# Mutating a minibinder against a bacterial DUF433 protein

The target is a bacterial DUF433 domain-containing protein.

Target sequence: MRRATSNAYNKLIKLAFEEQKLMFNNSSIISVSPDVMGGTPVFAGTRVPVQTLLDYLKAGESINDFLDGFPTVTREQVIAFLEEAGNNLVSMVA

Starting binder: SEALDKLMKAMTRSSLDFLEERIDELVKILEGNPNLSPAEMAEKFAKKHGLNSFQSFIAALVFAGAEHYLAQGVKSPKEAFELAREAIRAQ

Predicted starting complex, target first:
């Protein structure tokens, strides 16, 4: 028997995720604009993709190594991003 | 954008997995706090586990979903949480 599903809860989820996307777009931490990297999320005030940080961490590189390679990004931006968006992914390495 | 969507999907899956590992605790919070809203129940769980804001956002949706499915007649809290998780994962 198929489990009960509801259009109302699915609408709530969709609206909640749309709100989360707006919060990321309006954050001083990341920026999403079609004029920058075709809409790729970047650290605010830079052209450095957030994905680049994630790629460094997946490869076992440190936050310090990332900051040395991309000096327009601040440590405060990286820490704030990891606390808001990706903390579980990074903490799994420890 | 596509990159943001992928990031949010990855964070969602990680947050849901964290909650699934602690399903018995979610059930205890739900059953023990009939006067709390889903947001208040999620805050109680988040404070205990030191959740970040995105994990807390997912927790609130999971508690809201469990209440929704129980109100729709789902037999057990564990099944209600699983249905909520499936609905969130499909987003």
């Amino acid at each position: 028997m198929r489990r009960a599903t509801s259009n109302a809860y699915n609408k709530l989820i969709k609206l909640a995720f749309e709100e989360q996307k707006l919060m990321f777009n309006n954050s001083s931490i990341i920026s999403v604009s079609p004029d920058v990297m075709g809409g790729t999320p970047v650290f605010a005030g830079t052209r450095v993709p957030v994905q680049t940080l994630l790629d460094y961490l997946k490869a076992g590189e440190s936050i310090n190594d990332f900051l040395d390679g991309f000096p327009t990004v601040t440590r405060e931006q990286v820490i704030a991003f990891l606390e808001e968006a990706g903390n579980n992914l990074v903490s799994m390495v420890a | 954008s596509e990159a943001l969507d992928k990031l949010m999907k990855a964070m969602t899956r990680s947050s849901l997995d964290f909650l699934e590992e602690r399903i018995d605790e979610l059930v205890k919070i739900l059953e023990g706090n009939p006067n709390l809203s889903p947001a208040e129940m999620a805050e109680k769980f988040a404070k205990k586990h030191g959740l970040n804001s995105f994990q807390s956002f997912i927790a609130a949706l999971v508690f809201a979903g469990a209440e929704h499915y129980l109100a729709q007649g789902v037999k057990s809290p564990k099944e209600a949480f699983e249905l909520a998780r499936e609905a969130i994962r499909a987003q």

Every structure and ranking here is computed, a prediction of binding rather than a measurement.

## Round 1: A3Q, A10K, E43R, E82K

In the binder's first helix, A3 rests against target P41, while A10 has no lasting partner, nor do E43 in helix 2 and E82 in helix 4. The variant ranks better and becomes the parent sequence. Q3 keeps P41 and hydrogen-bonds to target T40, K10 brushes target Q51, and R43 and K82 make no steady contact. The longer reach of glutamine plausibly helps, though the added positive charge could also contribute.

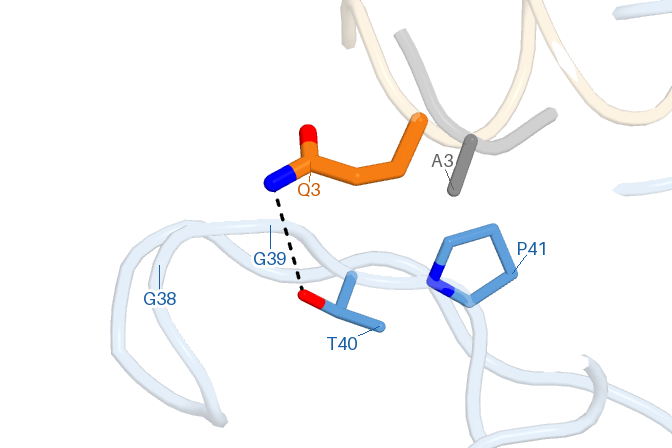
A3Q beside target T40 and P41, with the old side chain gray, the new one orange and target residues blue. Throughout, dashed lines are the polar contacts of just the one model drawn; the discussion ignores those that don't recur across predictions.

## Round 2: S14Y, A39E

Binder S14, in helix 1, hydrogen-bonds to target N88; A39, in helix 2, has no regular partner. The ranking is essentially unchanged, so the parent sequence stays. Y14 gives up the N88 bonds and only grazes target K58, while E39 finds nothing. The tyrosine seems to recover about as much as it costs.

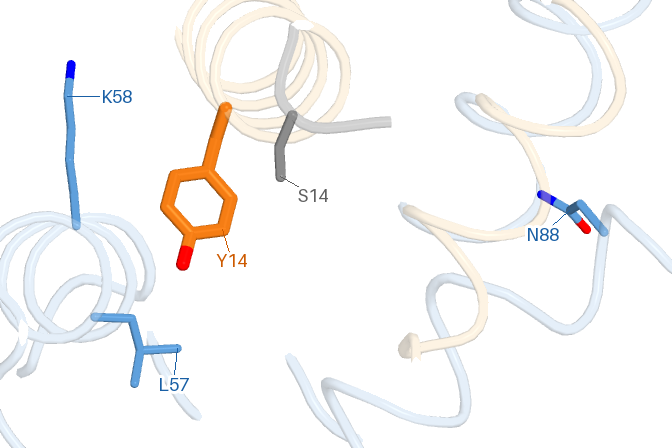
S14Y with target L57, K58 and N88.

## Round 3: L4S, F54Y

Binder L4 lies against target K21 and P41. F54, in helix 3, meets target Q20, F24 and A85 and makes a backbone hydrogen bond with E84. This pair ranks worse and is dropped. The binder shifts, with S4 touching target F24 and bonding to N25, and Y54 merely skimming F17 and Q20. Both mutations add polarity, probably at the expense of nonpolar packing.

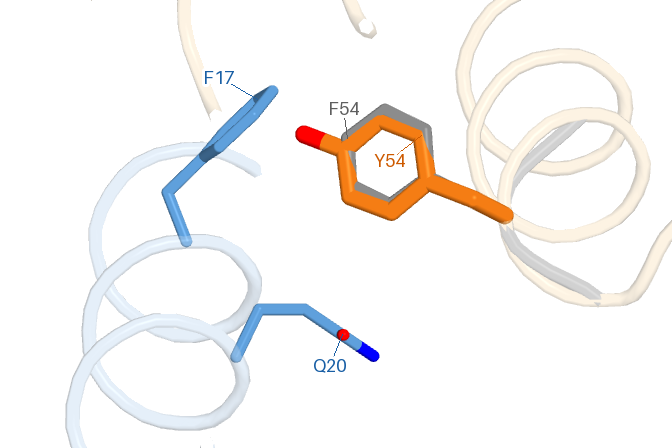
F54Y near target F17 and Q20, with the old binder laid onto the new pose.

## Round 4: M8F, F54N, H68Y

Binder M8 sits against target Q20, K21 and F24, sharing Q20 and F24 with F54, while H68 in helix 3 touches target T5 and Y9. The result ranks worse and is discarded. The model cannot place it reliably, so any explanation is tentative: asparagine removes an aromatic surface just as a rigid ring replaces the adaptable methionine nearby.

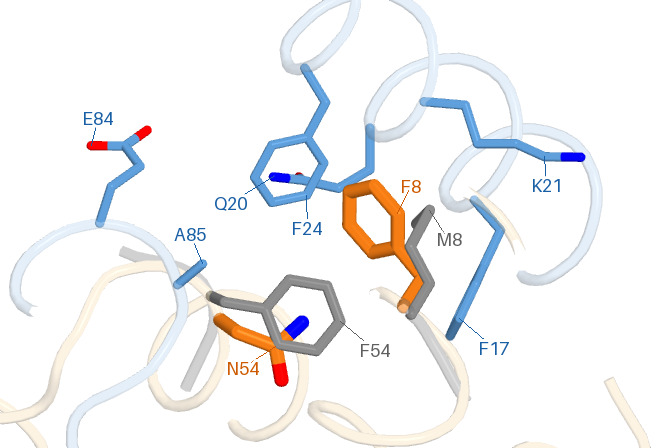
M8F and F54N, laid onto the earlier pose, with target F17, Q20, K21, F24, E84 and A85.

## Round 5: L7F, F57W

Binder L7 lightly contacts target V50, L54 and F81, and F57 in helix 3 covers target A16, F17 and Q20. Enlarging both ranks worse, leaving the parent sequence in place. No dependable binding mode emerges; crowding at either site is a possibility.

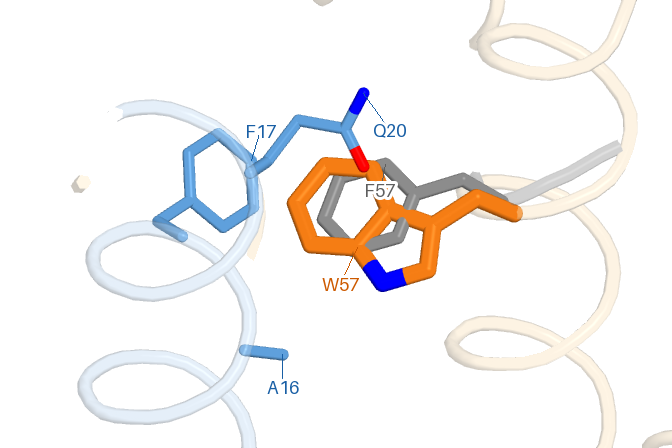
F57W, laid onto the earlier pose, with target A16, F17 and Q20.

## Round 6: S15D, F57L

Binder S15 just reaches target N88, and F57 again starts against A16, F17 and Q20. The variant ranks level with the parent sequence and is not kept. D15 brushes target N87, and L57 retains only A16. Elsewhere, binder L7, L61 and Q72 pick up target P41, L12 and T5 respectively, perhaps offsetting the lost ring.

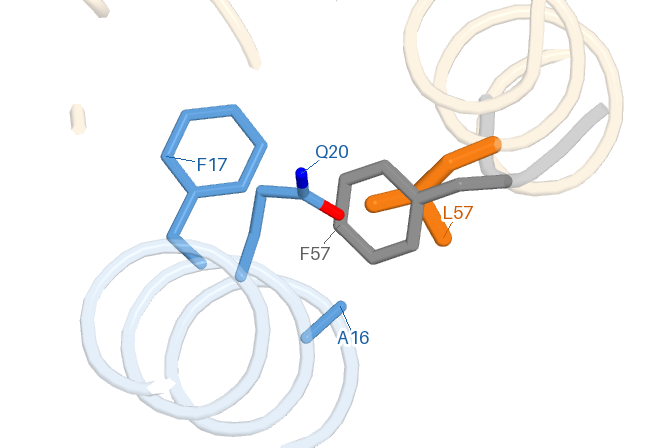
F57L with target A16, F17 and Q20.

## Round 7: G50I, I88F

Binder G50 is a loop residue with no steady target contact; I88, in helix 4, nestles against target I13 and F17. The variant ranks worse and is set aside. I50 remains unengaged and F88 keeps the same partners, but the binder shifts and its M11 loses target A85. The contacts do not settle why; the ring may be too bulky, or the loop may need glycine's flexibility.

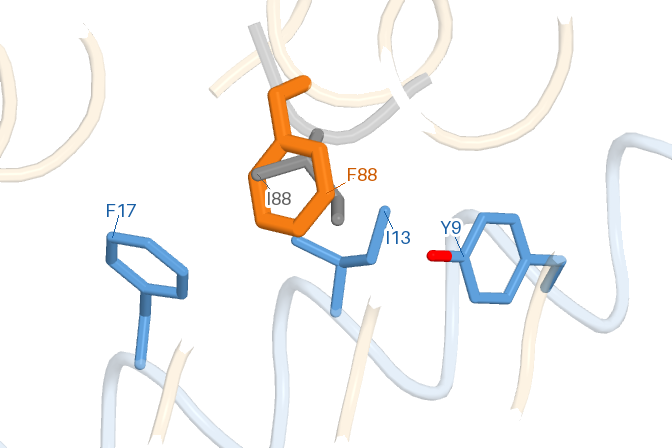
I88F with target Y9, I13 and F17, the old binder laid onto the new pose.

## Round 8: Q3A, L4F, N52S, Q72E

Binder Q3 engages target T40 and P41, and L4 meets K21 and P41. The binder's loop residue N52 lies along target E83, E84 and N87, and its Q72 touches T5. Together the mutations rank worse, and none is retained. The placement becomes uncertain. Alanine cannot make Q3's side-chain hydrogen bond, but that is only one possible cause.

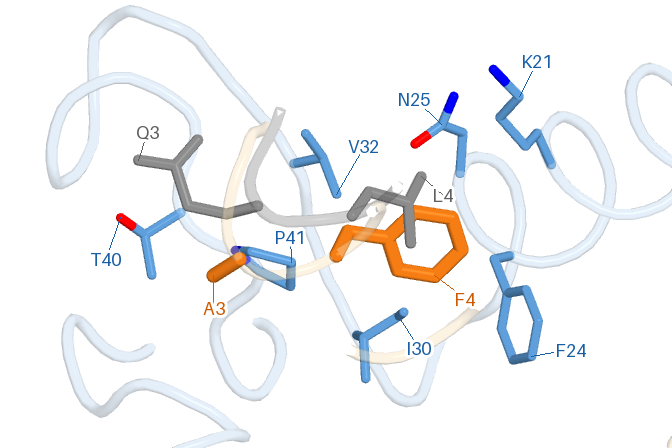
L4F and Q3A, laid onto the earlier pose, with target K21, F24, T40 and P41.

## Round 9: T12V, S14Y, Q72N

Binder T12 contacts target F17, S14 bonds to N88, and Q72 rests on T5. This combination ranks far better and becomes the parent sequence. The binder settles into a shifted pose, where Y14 lies across target L54 and K58 and hydrogen-bonds to D55. V12 keeps F17, N72 keeps T5, and binder L7 gains target P41 and V50.

Valine swaps threonine's hydroxyl for a methyl, a natural match for an aromatic neighbor. Since S14Y brought no gain alongside A39E in round 2, the tyrosine probably depends on its companions and the new pose.

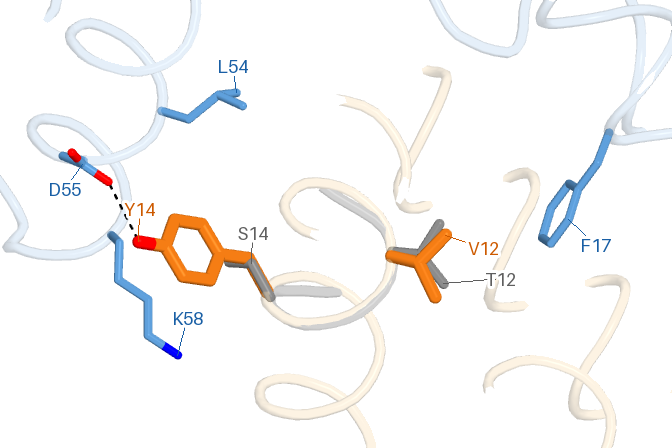
S14Y and T12V with target F17, L54, D55 and K58, the old binder laid onto the new pose.

## Round 10: A39S, N72E, Q91Y

Binder A39 now grazes target V90, N72 touches T5, and the terminal Q91 lies against target I13, K14 and F17. The variant ranks far worse and is rejected. Its position on the target is unresolved. Glutamate at 72 also appeared in round 8, which makes it suspect, though the large tyrosine could equally be responsible.

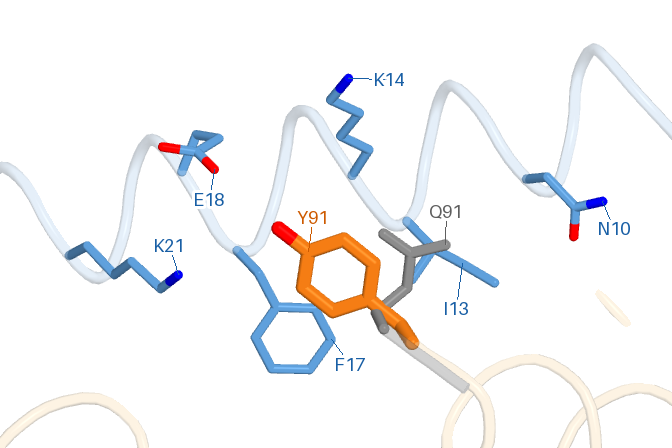
Q91Y with target I13, K14 and F17.

## Round 11: A64V, I88K

Binder A64, in helix 3, is in light contact with target Y9 and V93, while I88 covers I13 and F17. The ranking is far worse, so the parent sequence stands. No trustworthy complex is predicted. A charge against that hydrophobic patch is a likely problem, and valine may add crowding.

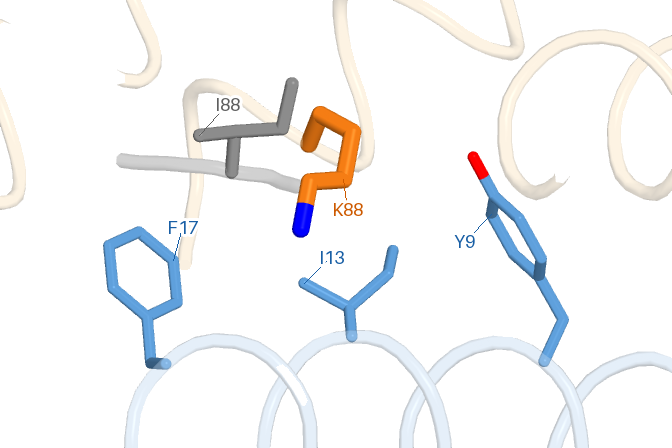
I88K with target Y9, I13 and F17.

## Round 12: L7M, F54W, F57V

Binder L7 meets target P41 and V50; F54 touches Q20 and bonds to the A85 backbone; F57 spans A16, F17 and L89. These mutations rank far worse and are abandoned. M7 trades P41 for target F24, W54 leaves A85 for F17, and V57 loses steady contact, probably being too short. Binder Y14 and D17 also lose their polar links to target D55 and K58, suggesting the disturbance spreads to helix 1.

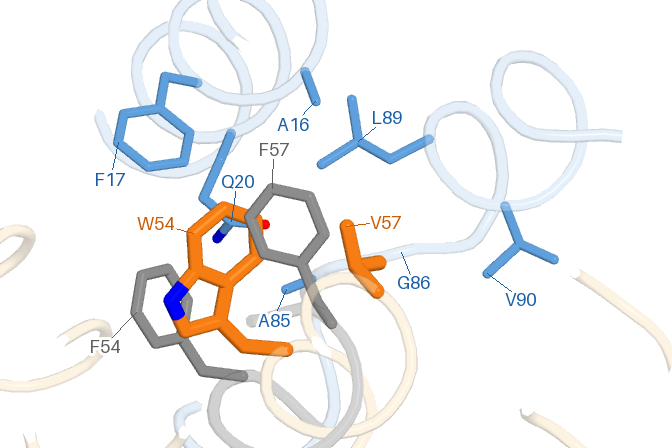
F54W and F57V with target A16, F17, Q20, A85 and L89.

## Round 13: S53H, Y69F

In binder helix 3, S53 hydrogen-bonds to the backbone of target E83, and Y69 leans on target Y9. The pair ranks far worse and goes no further. H53 preserves the bond, and F69 keeps Y9 while adding target S6, so local contacts explain little. The visible losses are in helix 1: binder K10 and Y14 both release target D55, and Y14 leaves L54.

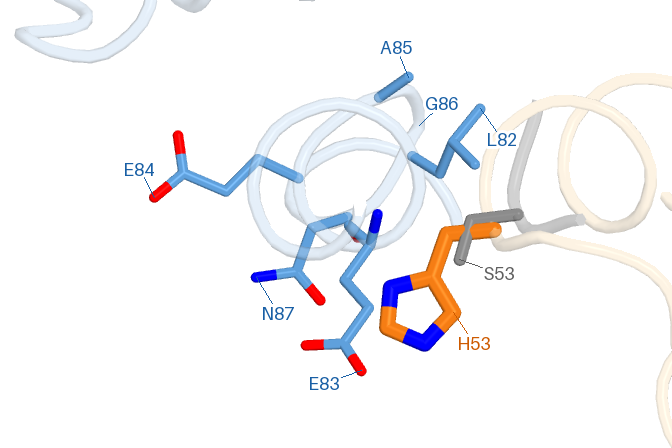
S53H with target E83 and its neighbors from L82 to N87.

## Round 14: A60I, A64E

Binder A60 fits against target V90 and V93, with A64, a helical turn away, skimming Y9 and V93. The outcome is far worse, and both alanines stay. I60 touches target L89 instead, and E64 only brushes Y9 and L12. The binder also loses the K10 salt bridge and the F54 backbone bond. Larger side chains may wedge this closely fitting nonpolar surface apart.

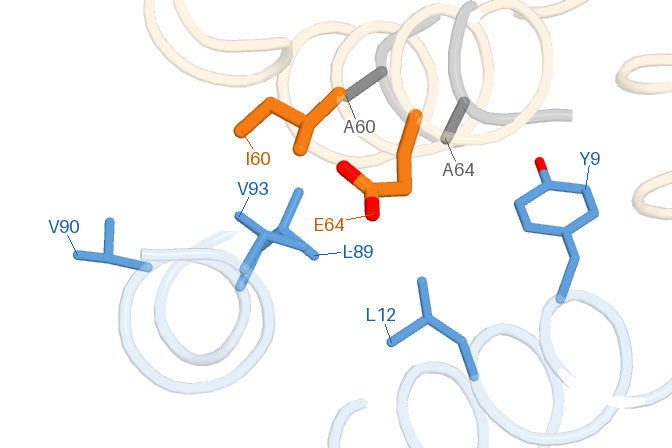
A60I and A64E with target Y9, L12, L89, V90 and V93.

## Round 15: R43V, A87V, I88V

Binder R43 has no steady partner, A87 touches target Y9, and I88 meets I13 and F17. The triple valine variant ranks far worse and is not carried forward. The model finds no convincing arrangement. Valine is a relatively poor helix former, and it may also overfill position 87 or underfill 88.

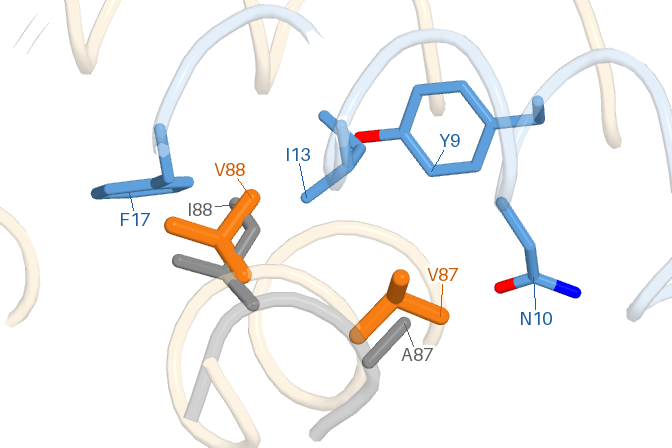
A87V and I88V with target Y9, N10, I13 and F17.

## Round 16: A39T, F57N, I88A

Binder A39 sits at the edge of target V90, while F57 and I88 both contact target F17. Again the parent sequence holds, as the variant ranks far worse. Its docking is uncertain, plausibly because so much hydrophobic cover for F17 disappears at once.

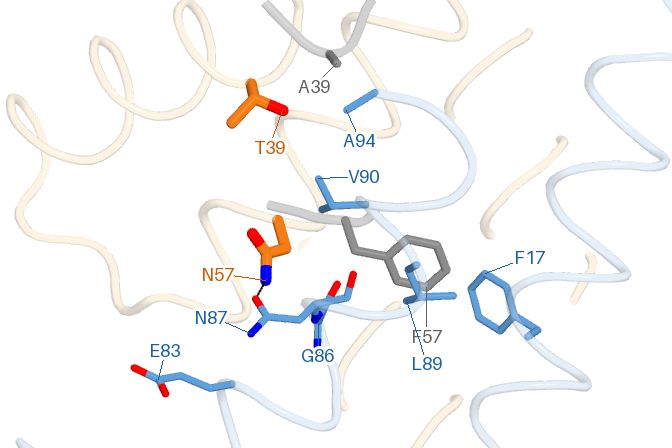
F57N and A39T with target F17, L89, V90 and A94.

## Round 17: Q3N, F57I, Q91F

Binder Q3 rests on target G39 and T40, F57 on A16, F17 and L89, and Q91 on I13, K14 and F17. The set ranks far worse and is dropped. With no reliable structure, the cause stays open. Isoleucine may fit position 57 less well than leucine did in the earlier pose, and an aromatic at 91 recurs from round 10.

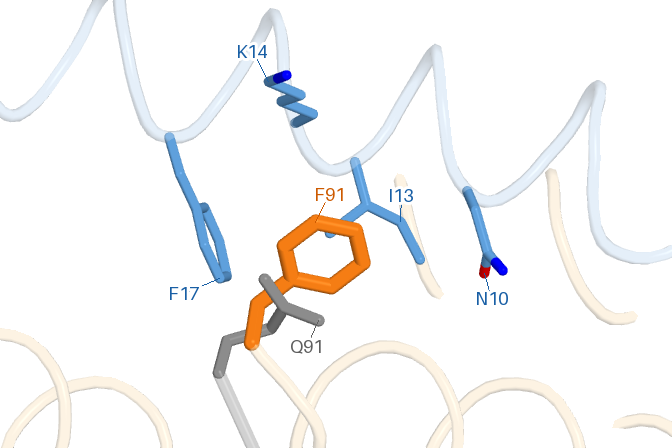
Q91F with target N10, I13, K14 and F17.

## Round 18: S53K, L61F

Binder S53 bonds to the target E83 backbone. L61, in helix 3, touches target L12, F17 and V93, with a backbone hydrogen bond to Y9. This variant ranks better and becomes the parent sequence. K53 forms a salt bridge with target E83 and a hydrogen bond to N87. F61 keeps the Y9 bond and spreads over target L12, I13, A16, M92 and V93, while binder A39 gains a backbone bond with V93. Charge pairing and fuller hydrophobic packing probably both help, though neither is tested alone.

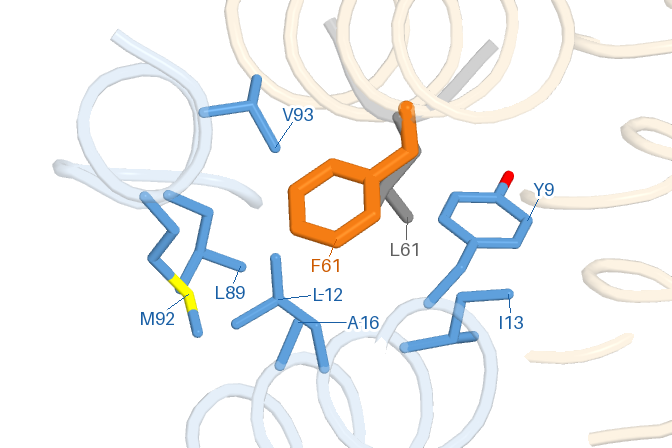
L61F with target Y9, L12, I13, A16, M92 and V93.

## The final design

The best design carries A3Q, A10K, E43R and E82K from round 1, T12V, S14Y and Q72N from round 9, and S53K and L61F from round 18. It ranks far better than the start, with a confidently predicted interface.

Final binder: SEQLDKLMKKMVRYSLDFLEERIDELVKILEGNPNLSPAEMARKFAKKHGLNKFQSFIAAFVFAGAEHYLANGVKSPKEAFKLAREAIRAQ

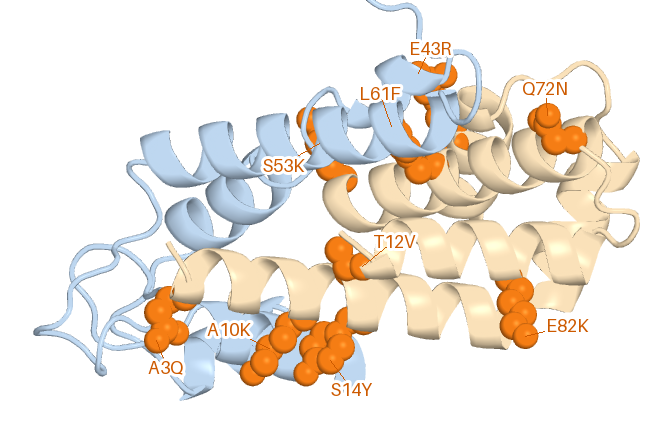
The final complex, with the target pale blue, the binder pale orange and side chains that differ from the start as orange spheres.

## What this target wants

The predictions favor a hydrophobic center, with binder M8, V12, F57, I58 and I88 surrounding target F17, F54 against Q20 and A85, and F61 among L12, I13, A16 and M92. Binder L4, L7 and M11 extend this surface toward target F24, P41 and V50. Small residues appear to suit binder positions 39, 60 and 64, which face target V90 and V93.

At the rim, the predictions favor matched polar partners: binder Y14 with target D55, K53 with E83, and D5 and D17 with K21 and K58. Glutamine suits the binder's ends at 3 and 91.

Changes to avoid include replacing binder F54 or I88, enlarging A60 or A64, and introducing glutamate at 72 or an aromatic at 91. At 57, only leucine appears in a variant that holds its rank. Because mutations always came in groups, these preferences remain inferences about individual positions.